The only phenylalanine in the target, the curli-like amyloid fiber formation chaperone CsgH from Hyphomicrobiales, sits toward the end of a long, largely polar strand. That strand and a second one form most of the site for this 74-residue minibinder.

Target sequence: MTCRIQAEPVAGYLRLQALARSDEDLQGRYLLSLNKHSATGTSRNVQSGSFALRPGQDEILSTVTLDGSAEGHYAADLTLEWYQGSTSCHSP

Starting binder: MKATVTLKAPDGDIFELIGQVPFDLKNGESAVYKAEHEYTDPDGNTITYYLTLTLTRISDDLVEETVELTIIRN

The binder's strand 2 pairs backbone to backbone with target Thr63 and Thr65, and its strand 3 with the target stretch from Thr42 to Ser48. All structures here are models, and the effects on binding are computed estimates that no experiment has tested. Each variant is made from the best binder so far, called the template.

## Variant 1: positions 15 and 24

Mutating phenylalanine 15 to serine and aspartate 24 to threonine makes predicted affinity fall sharply. The variant cannot be placed reliably on the target. In the template, binder Phe15 rests on target Val64, while loop residue Asp24 only grazes target Gln27, so the lost ring is the likelier cause.

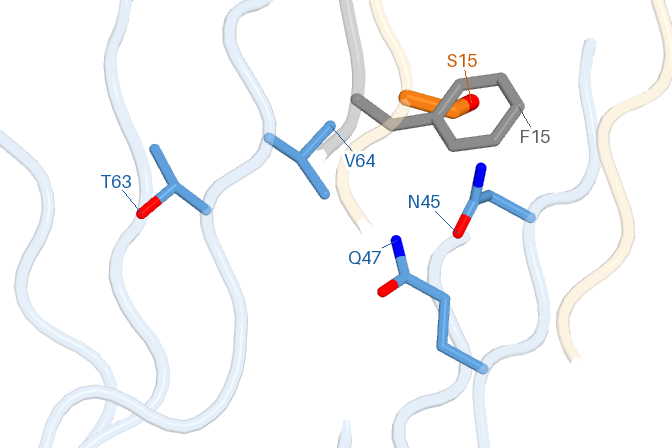
Phenylalanine 15 to serine, overlaid on the template's pose, with the old side chain gray, the new one orange, and target Asn45, Gln47, Thr63 and Val64 blue. These views use one predicted model apiece and draw its polar contacts as dashes; the text follows the consensus of the predictions, so the two can differ.

## Variant 2: positions 13, 23 and 42

Aspartate 13 to isoleucine, phenylalanine 23 to glutamate and proline 42 to aspartate leave predicted affinity about level, and are not kept. Binder Ile13 packs against target Lys36 in place of a salt bridge, and Glu23 trades broad packing for a salt bridge to target Arg54. Binder Asp42 makes little contact. New contacts elsewhere, with target Ser43, Gln47 and Ser50, may offset the losses.

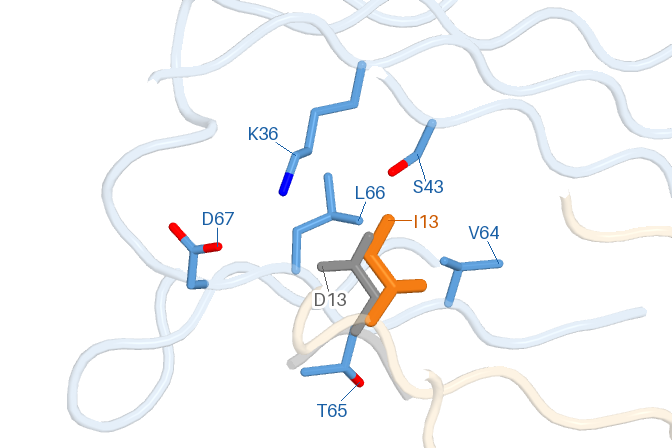
Aspartate 13 to isoleucine, beside target Lys36, Leu66 and Asp67.

## Variant 3: positions 2, 13 and 23

With lysine 2 to methionine, aspartate 13 to glutamine and phenylalanine 23 to tyrosine, the variant scores below the template. Salt bridges to target Glu59 and Lys36 disappear, and the tyrosine no longer covers target Asp25 and Leu53. Any of these losses could contribute.

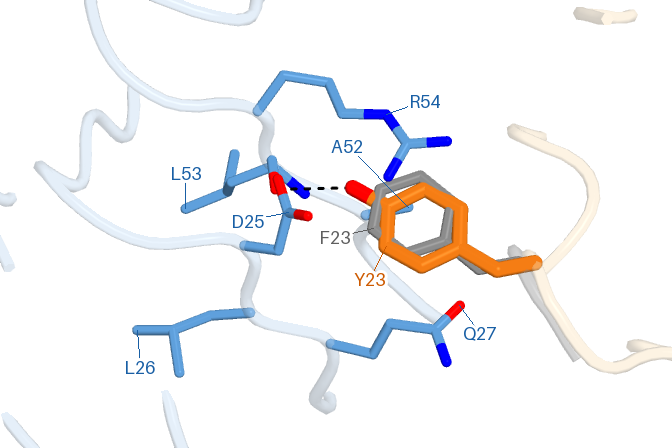
Phenylalanine 23 to tyrosine, among target Gln27, Ala52 and Arg54.

## Variant 4: positions 18, 20 and 37

Isoleucine 18 to tyrosine, glutamine 20 to lysine and histidine 37 to isoleucine score about even with the template, which stays. Binder Tyr18 still packs against target Leu61, Lys20 turns a hydrogen bond with target Glu59 into a salt bridge, and Ile37 leans on target Asn45 instead of hydrogen bonding to it. Keeping the same partners may explain the tolerance.

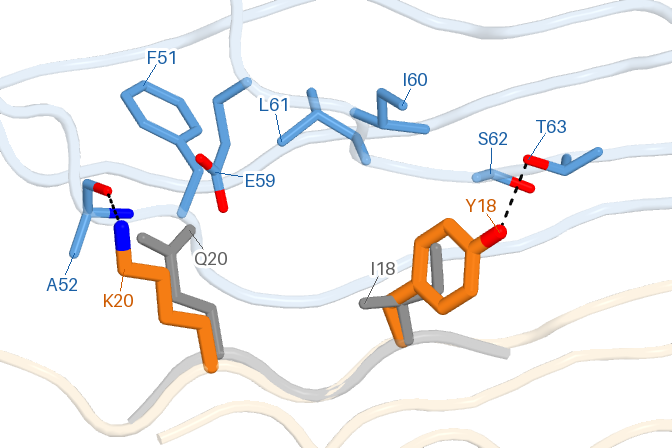
Isoleucine 18 to tyrosine and glutamine 20 to lysine, with target Ala52 and Glu59 through Thr63.

## Variant 5: positions 23 and 36

Phenylalanine 23 to leucine plus glutamate 36 to histidine gives a poorer predicted binder. The binder's Phe23 ring spans target Asp25, Gln27, Ala52, Leu53 and Arg54, whereas leucine only brushes the arginine. Binder His36 keeps its backbone pairing but lacks the salt bridge to target Arg44.

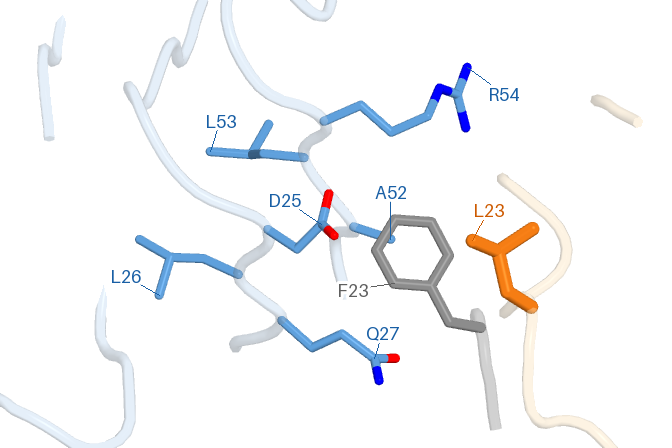
Phenylalanine 23 to leucine, near target Asp25, Gln27 and Arg54.

## Variant 6: positions 13, 23 and 38

Predicted affinity falls steeply with aspartate 13 to glutamine, phenylalanine 23 to alanine and glutamate 38 to tyrosine. No dependable binding arrangement emerges. The mutations remove the acidic partners of target Lys36 and Arg44 along with the loop's ring, plausibly too much at once.

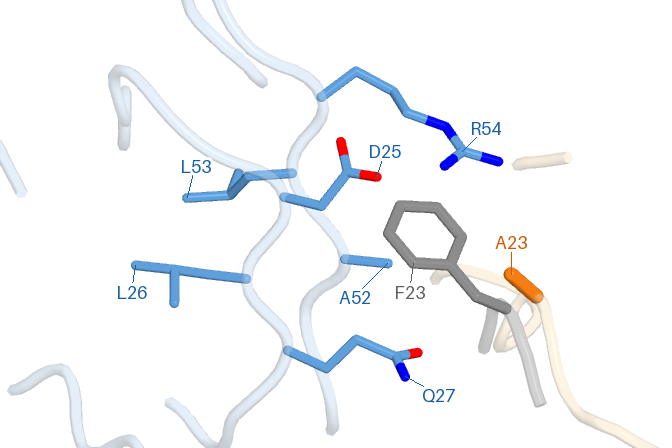
Phenylalanine 23 to alanine, superimposed on the template's pose beside target Gln27, Ala52 and Arg54.

## Variant 7: positions 20, 34 and 42

Glutamine 20 to proline, lysine 34 to glutamate and proline 42 to lysine together score below the template. Binder Pro20 touches target Phe51 but gives up hydrogen bonds to target Ala52 and Glu59, and proline generally suits strands badly. Binder Glu34 keeps its backbone pairing and Lys42 reaches the backbone of target Ala39, leaving position 20 as the main suspect.

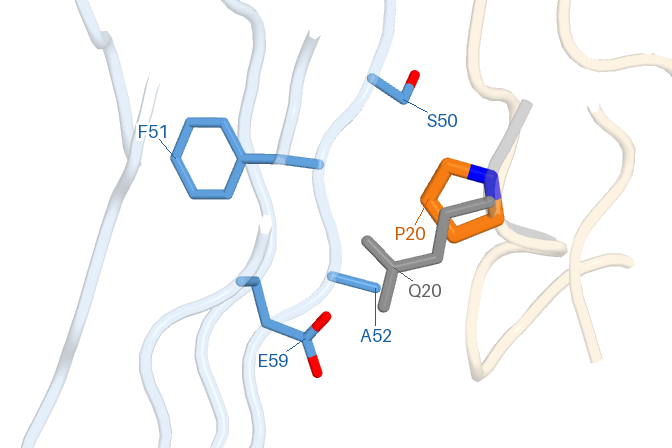
Glutamine 20 to proline, with target Phe51, Ala52 and Glu59.

## Variant 8: positions 33, 37 and 39

Tyrosine 33 to asparagine, histidine 37 to tyrosine and tyrosine 39 to phenylalanine make predicted affinity rise, and this variant becomes the template. All three lie on binder strand 3. The small amide of Asn33 hydrogen bonds to both backbone and side chain of target Ser50, where tyrosine only packed. Binder Tyr37 lies across target Ser43 and Asn45, and Phe39 covers target Gly41 and Thr42, each replacing a hydrogen bond.

Small target residues leave room for a ring to lie close to the strand, which may be why aromatics suit that end. No single mutation can take the credit.

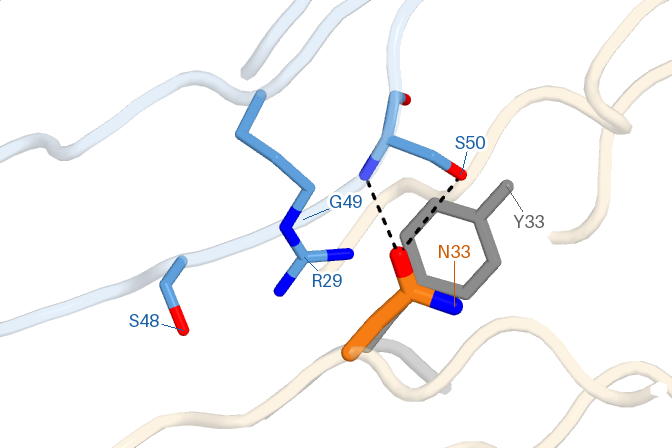
Tyrosine 33 to asparagine, beside target Gly49 and Ser50.

## Variant 9: positions 18, 20 and 37

Isoleucine 18 to asparagine, glutamine 20 to lysine and tyrosine 37 to histidine produce a much poorer predicted binder. Binder Asn18 loses packing against target Ile60 and Ser62, Lys20 loses backbone pairing with target Ser50, and His37 no longer covers target Ser43. Lysine 20 is tolerated in variant 4, so the polar residue at 18 and the reversal at 37 seem likelier causes.

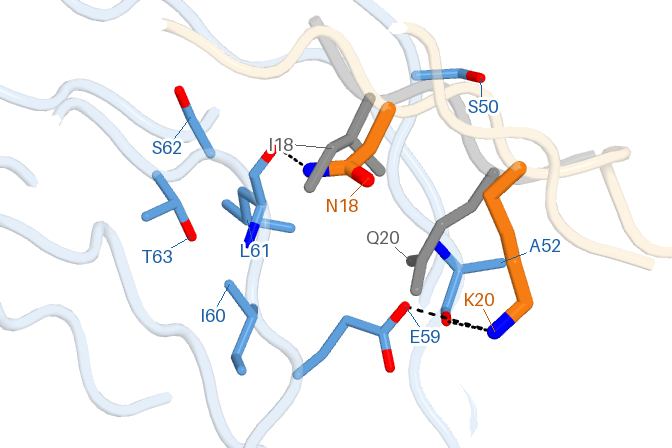
Glutamine 20 to lysine and isoleucine 18 to asparagine, with target Ser50, Glu59, Ile60 and Leu61.

## Variant 10: positions 35 and 38

After alanine 35 to tyrosine and glutamate 38 to tryptophan, predicted affinity falls. Both rings add packing along the target strand from Arg44 to Gln47, but binder Glu36 loses its salt bridge to target Arg44. That arginine may prefer acidic neighbors to bulky ones.

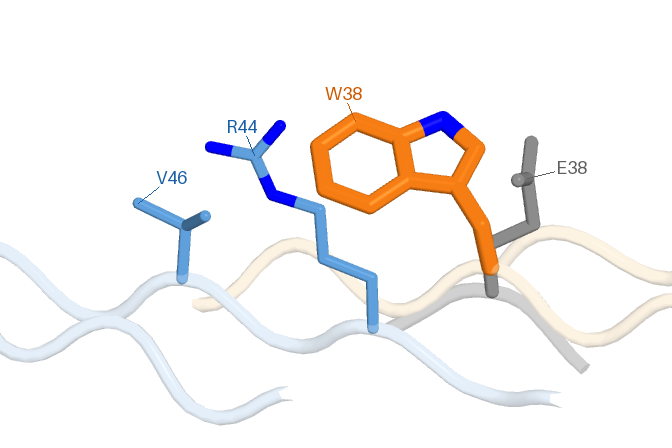
Glutamate 38 to tryptophan, beside target Arg44 and Val46.

## Variant 11: positions 23 and 33

Combining phenylalanine 23 to glutamate with asparagine 33 to glutamine scores below the template. Binder Glu23 again exchanges broad packing for a salt bridge to target Arg54, and the longer Gln33 misses the side chain of target Ser50. Binder Gln20 also slips away from target Phe51.

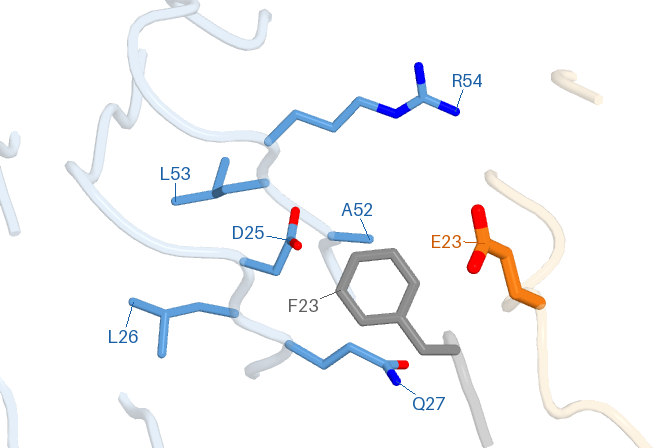
Phenylalanine 23 to glutamate, among target Gln27, Ala52 and Arg54.

## Variant 12: positions 23 and 39

Phenylalanine 23 to glutamate, now with phenylalanine 39 to tyrosine, gives a poorer predicted binder. Binder Glu23 bridges to target Arg54 as before, while Tyr39 bonds to the backbone of target Thr40 and leaves target Thr42. The missing ring at 23 is shared with variant 11, though variant 2 suggests its cost depends on the accompanying mutations.

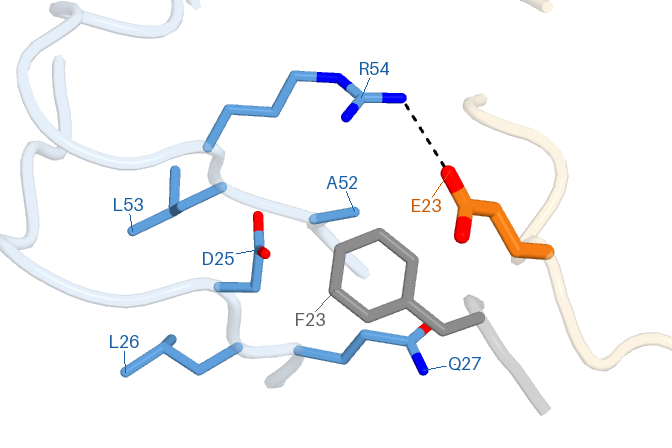
Phenylalanine 23 to glutamate, with target Asp25, Leu53 and Arg54.

## Variant 13: positions 32, 40 and 41

Valine 32 to tryptophan, threonine 40 to asparagine and aspartate 41 to asparagine score far below the template. The modeled complex is too uncertain to read contacts from. Binder Val32 and Thr40 normally make backbone hydrogen bonds to target Arg29 and Thr42. Both are beta-branched and favor strands, so replacing them may unsettle the ends of strand 3.

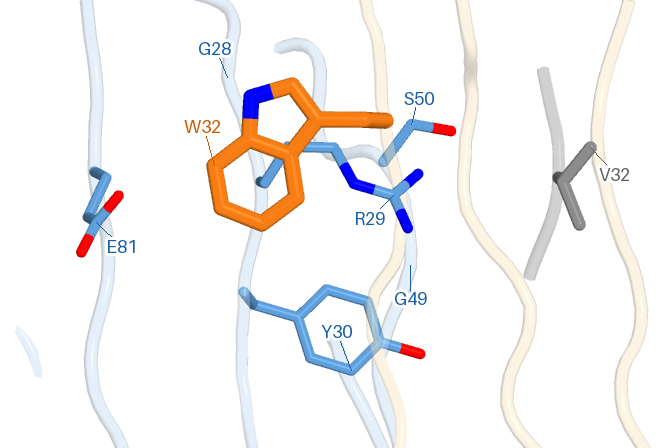
Valine 32 to tryptophan, overlaid on the template's pose near target Arg29, Tyr30 and Ser50.

## Variant 14: positions 11 and 20

Predicted affinity hardly moves with aspartate 11 to serine and glutamine 20 to methionine, and the template stays. Binder Ser11 drops a salt bridge to target Lys36. Binder Met20 packs against target Phe51, Ala52, Glu59 and Leu61, which may make up for the lost hydrogen bonds.

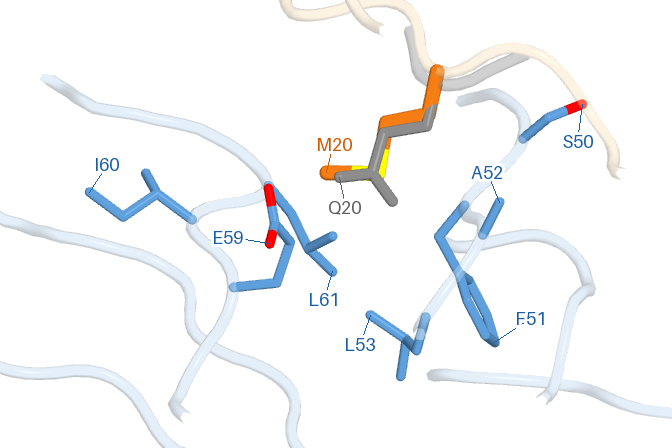
Glutamine 20 to methionine, among target Phe51, Ala52, Glu59 and Leu61.

## Variant 15: positions 34 and 38

Lysine 34 to tyrosine and glutamate 38 to aspartate score level with the template and are not adopted. Both positions keep their backbone pairing, with target Ser48 and Arg44 respectively. Binder Asp38 adds a salt bridge to that arginine without evident benefit.

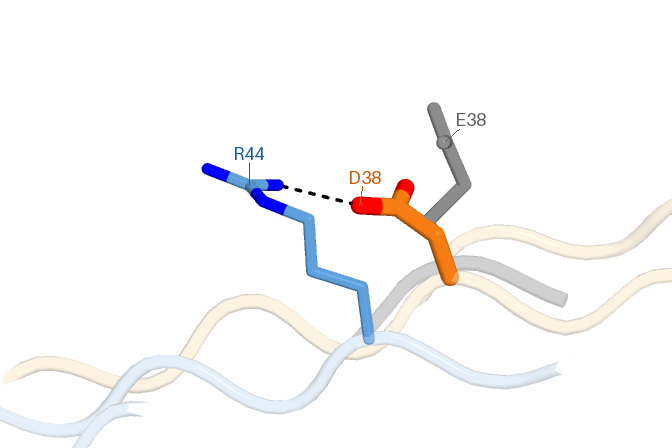
Glutamate 38 to aspartate, next to target Arg44.

## Variant 16: positions 16 and 63

Glutamate 16 to threonine with valine 63 to proline yields a better predicted binder, and both are carried forward. Binder Thr16 stays paired with target Thr63, adds a hydrogen bond to that residue's backbone, and reaches target Gln47 through its own backbone. Nearby, binder Phe15 gains contact with target Asn45, and binder Asp13 with target Ser43.

Threonine's preference for strands may help seat this edge. Binder Pro63 has no lasting target contact but could stiffen its loop, so the two effects cannot be separated.

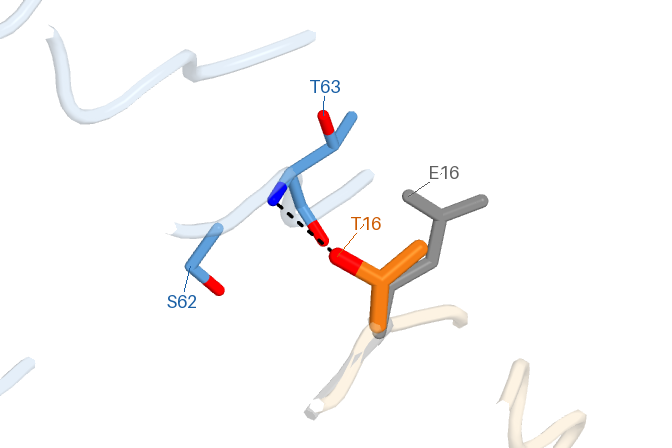
Glutamate 16 to threonine, beside target Ser62 and Thr63.

## Variant 17: positions 15, 31 and 37

With phenylalanine 15 to leucine, alanine 31 to leucine and tyrosine 37 to glutamine, predicted affinity falls sharply. Binder Leu15 still meets target Val64 but not Asn45, and binder Gln37 hydrogen bonds to that asparagine instead of covering it. Losing both rings there seems to outweigh binder Leu31's new contact with target Ser50.

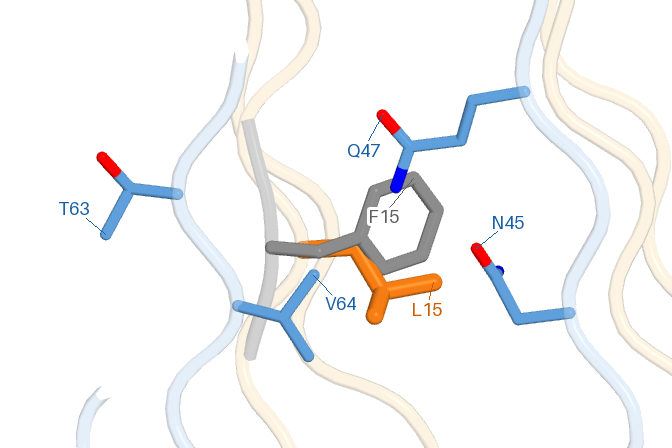
Phenylalanine 15 to leucine, with target Asn45, Gln47 and Val64.

## Variant 18: positions 15 and 17

Phenylalanine 15 to tyrosine and leucine 17 to valine score far below the template. The contacts do not explain so large a drop: binder Tyr15 keeps target Asn45 and Val64, position 17 remains marginal, and nearby polar contacts are both gained and lost. A poorly accommodated hydroxyl or altered packing within the binder could be responsible.

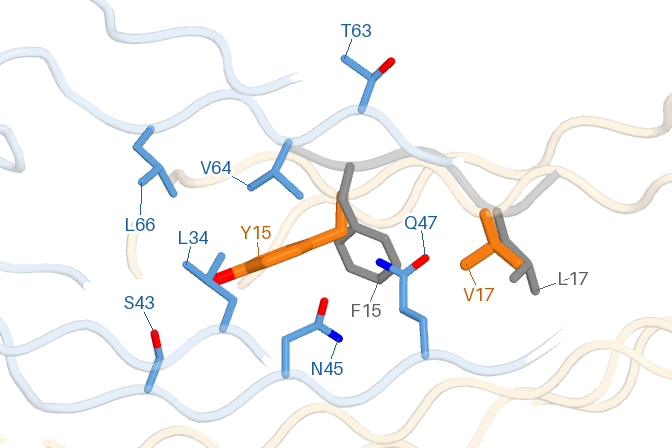
Phenylalanine 15 to tyrosine and leucine 17 to valine, near target Asn45, Gln47, Val64 and Leu66.

## What the predictions favor

The best design is variant 16, a far better predicted binder than the start. It carries tyrosine 33 to asparagine, histidine 37 to tyrosine, tyrosine 39 to phenylalanine, glutamate 16 to threonine and valine 63 to proline.

Final binder: MKATVTLKAPDGDIFTLIGQVPFDLKNGESAVNKAEYEFTDPDGNTITYYLTLTLTRISDDLPEETVELTIIRN

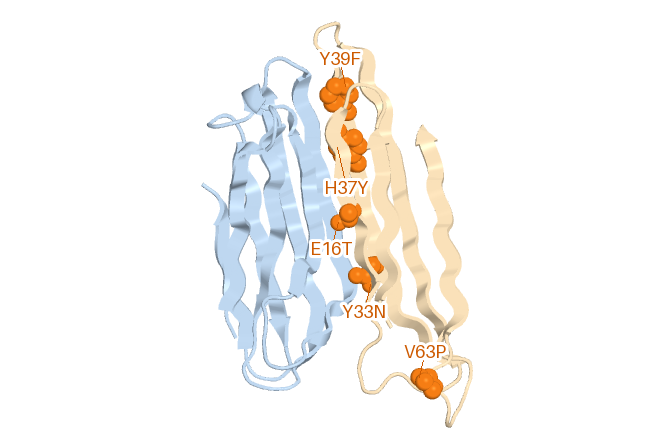
The final complex, with the target pale blue, the binder pale orange, and side chains that differ from the start as orange spheres.

The predictions favor a binder that pairs its backbone with both target strands and lays rings over the adjoining surface. On binder strand 2, that means phenylalanine at 15 against target Asn45 and Val64, threonine at 16, and a sizable, mostly nonpolar residue at 18 over target Ile60 and Leu61. Binder position 20 accepts glutamine or methionine, and phenylalanine at 23 gives the broadest cover of the patch between target Gln27 and Arg54.

On binder strand 3, the favored combination is a short amide at 33 for target Ser50, tyrosine at 37 and phenylalanine at 39. The best design also keeps binder Lys2, Asp13 and Glu36 opposite target Glu59, Lys36 and Arg44, although extra salt bridges bring no clear predicted gain.

Above all, the predictions argue against replacing binder Phe15, since every variant that does so scores far below its template. They also disfavor smaller residues at binder position 23, asparagine at 18, proline at 20, bulky rings at both 35 and 38, and changing both ends of strand 3 as in variant 13. Every variant carries several mutations, so each of these preferences is an inference.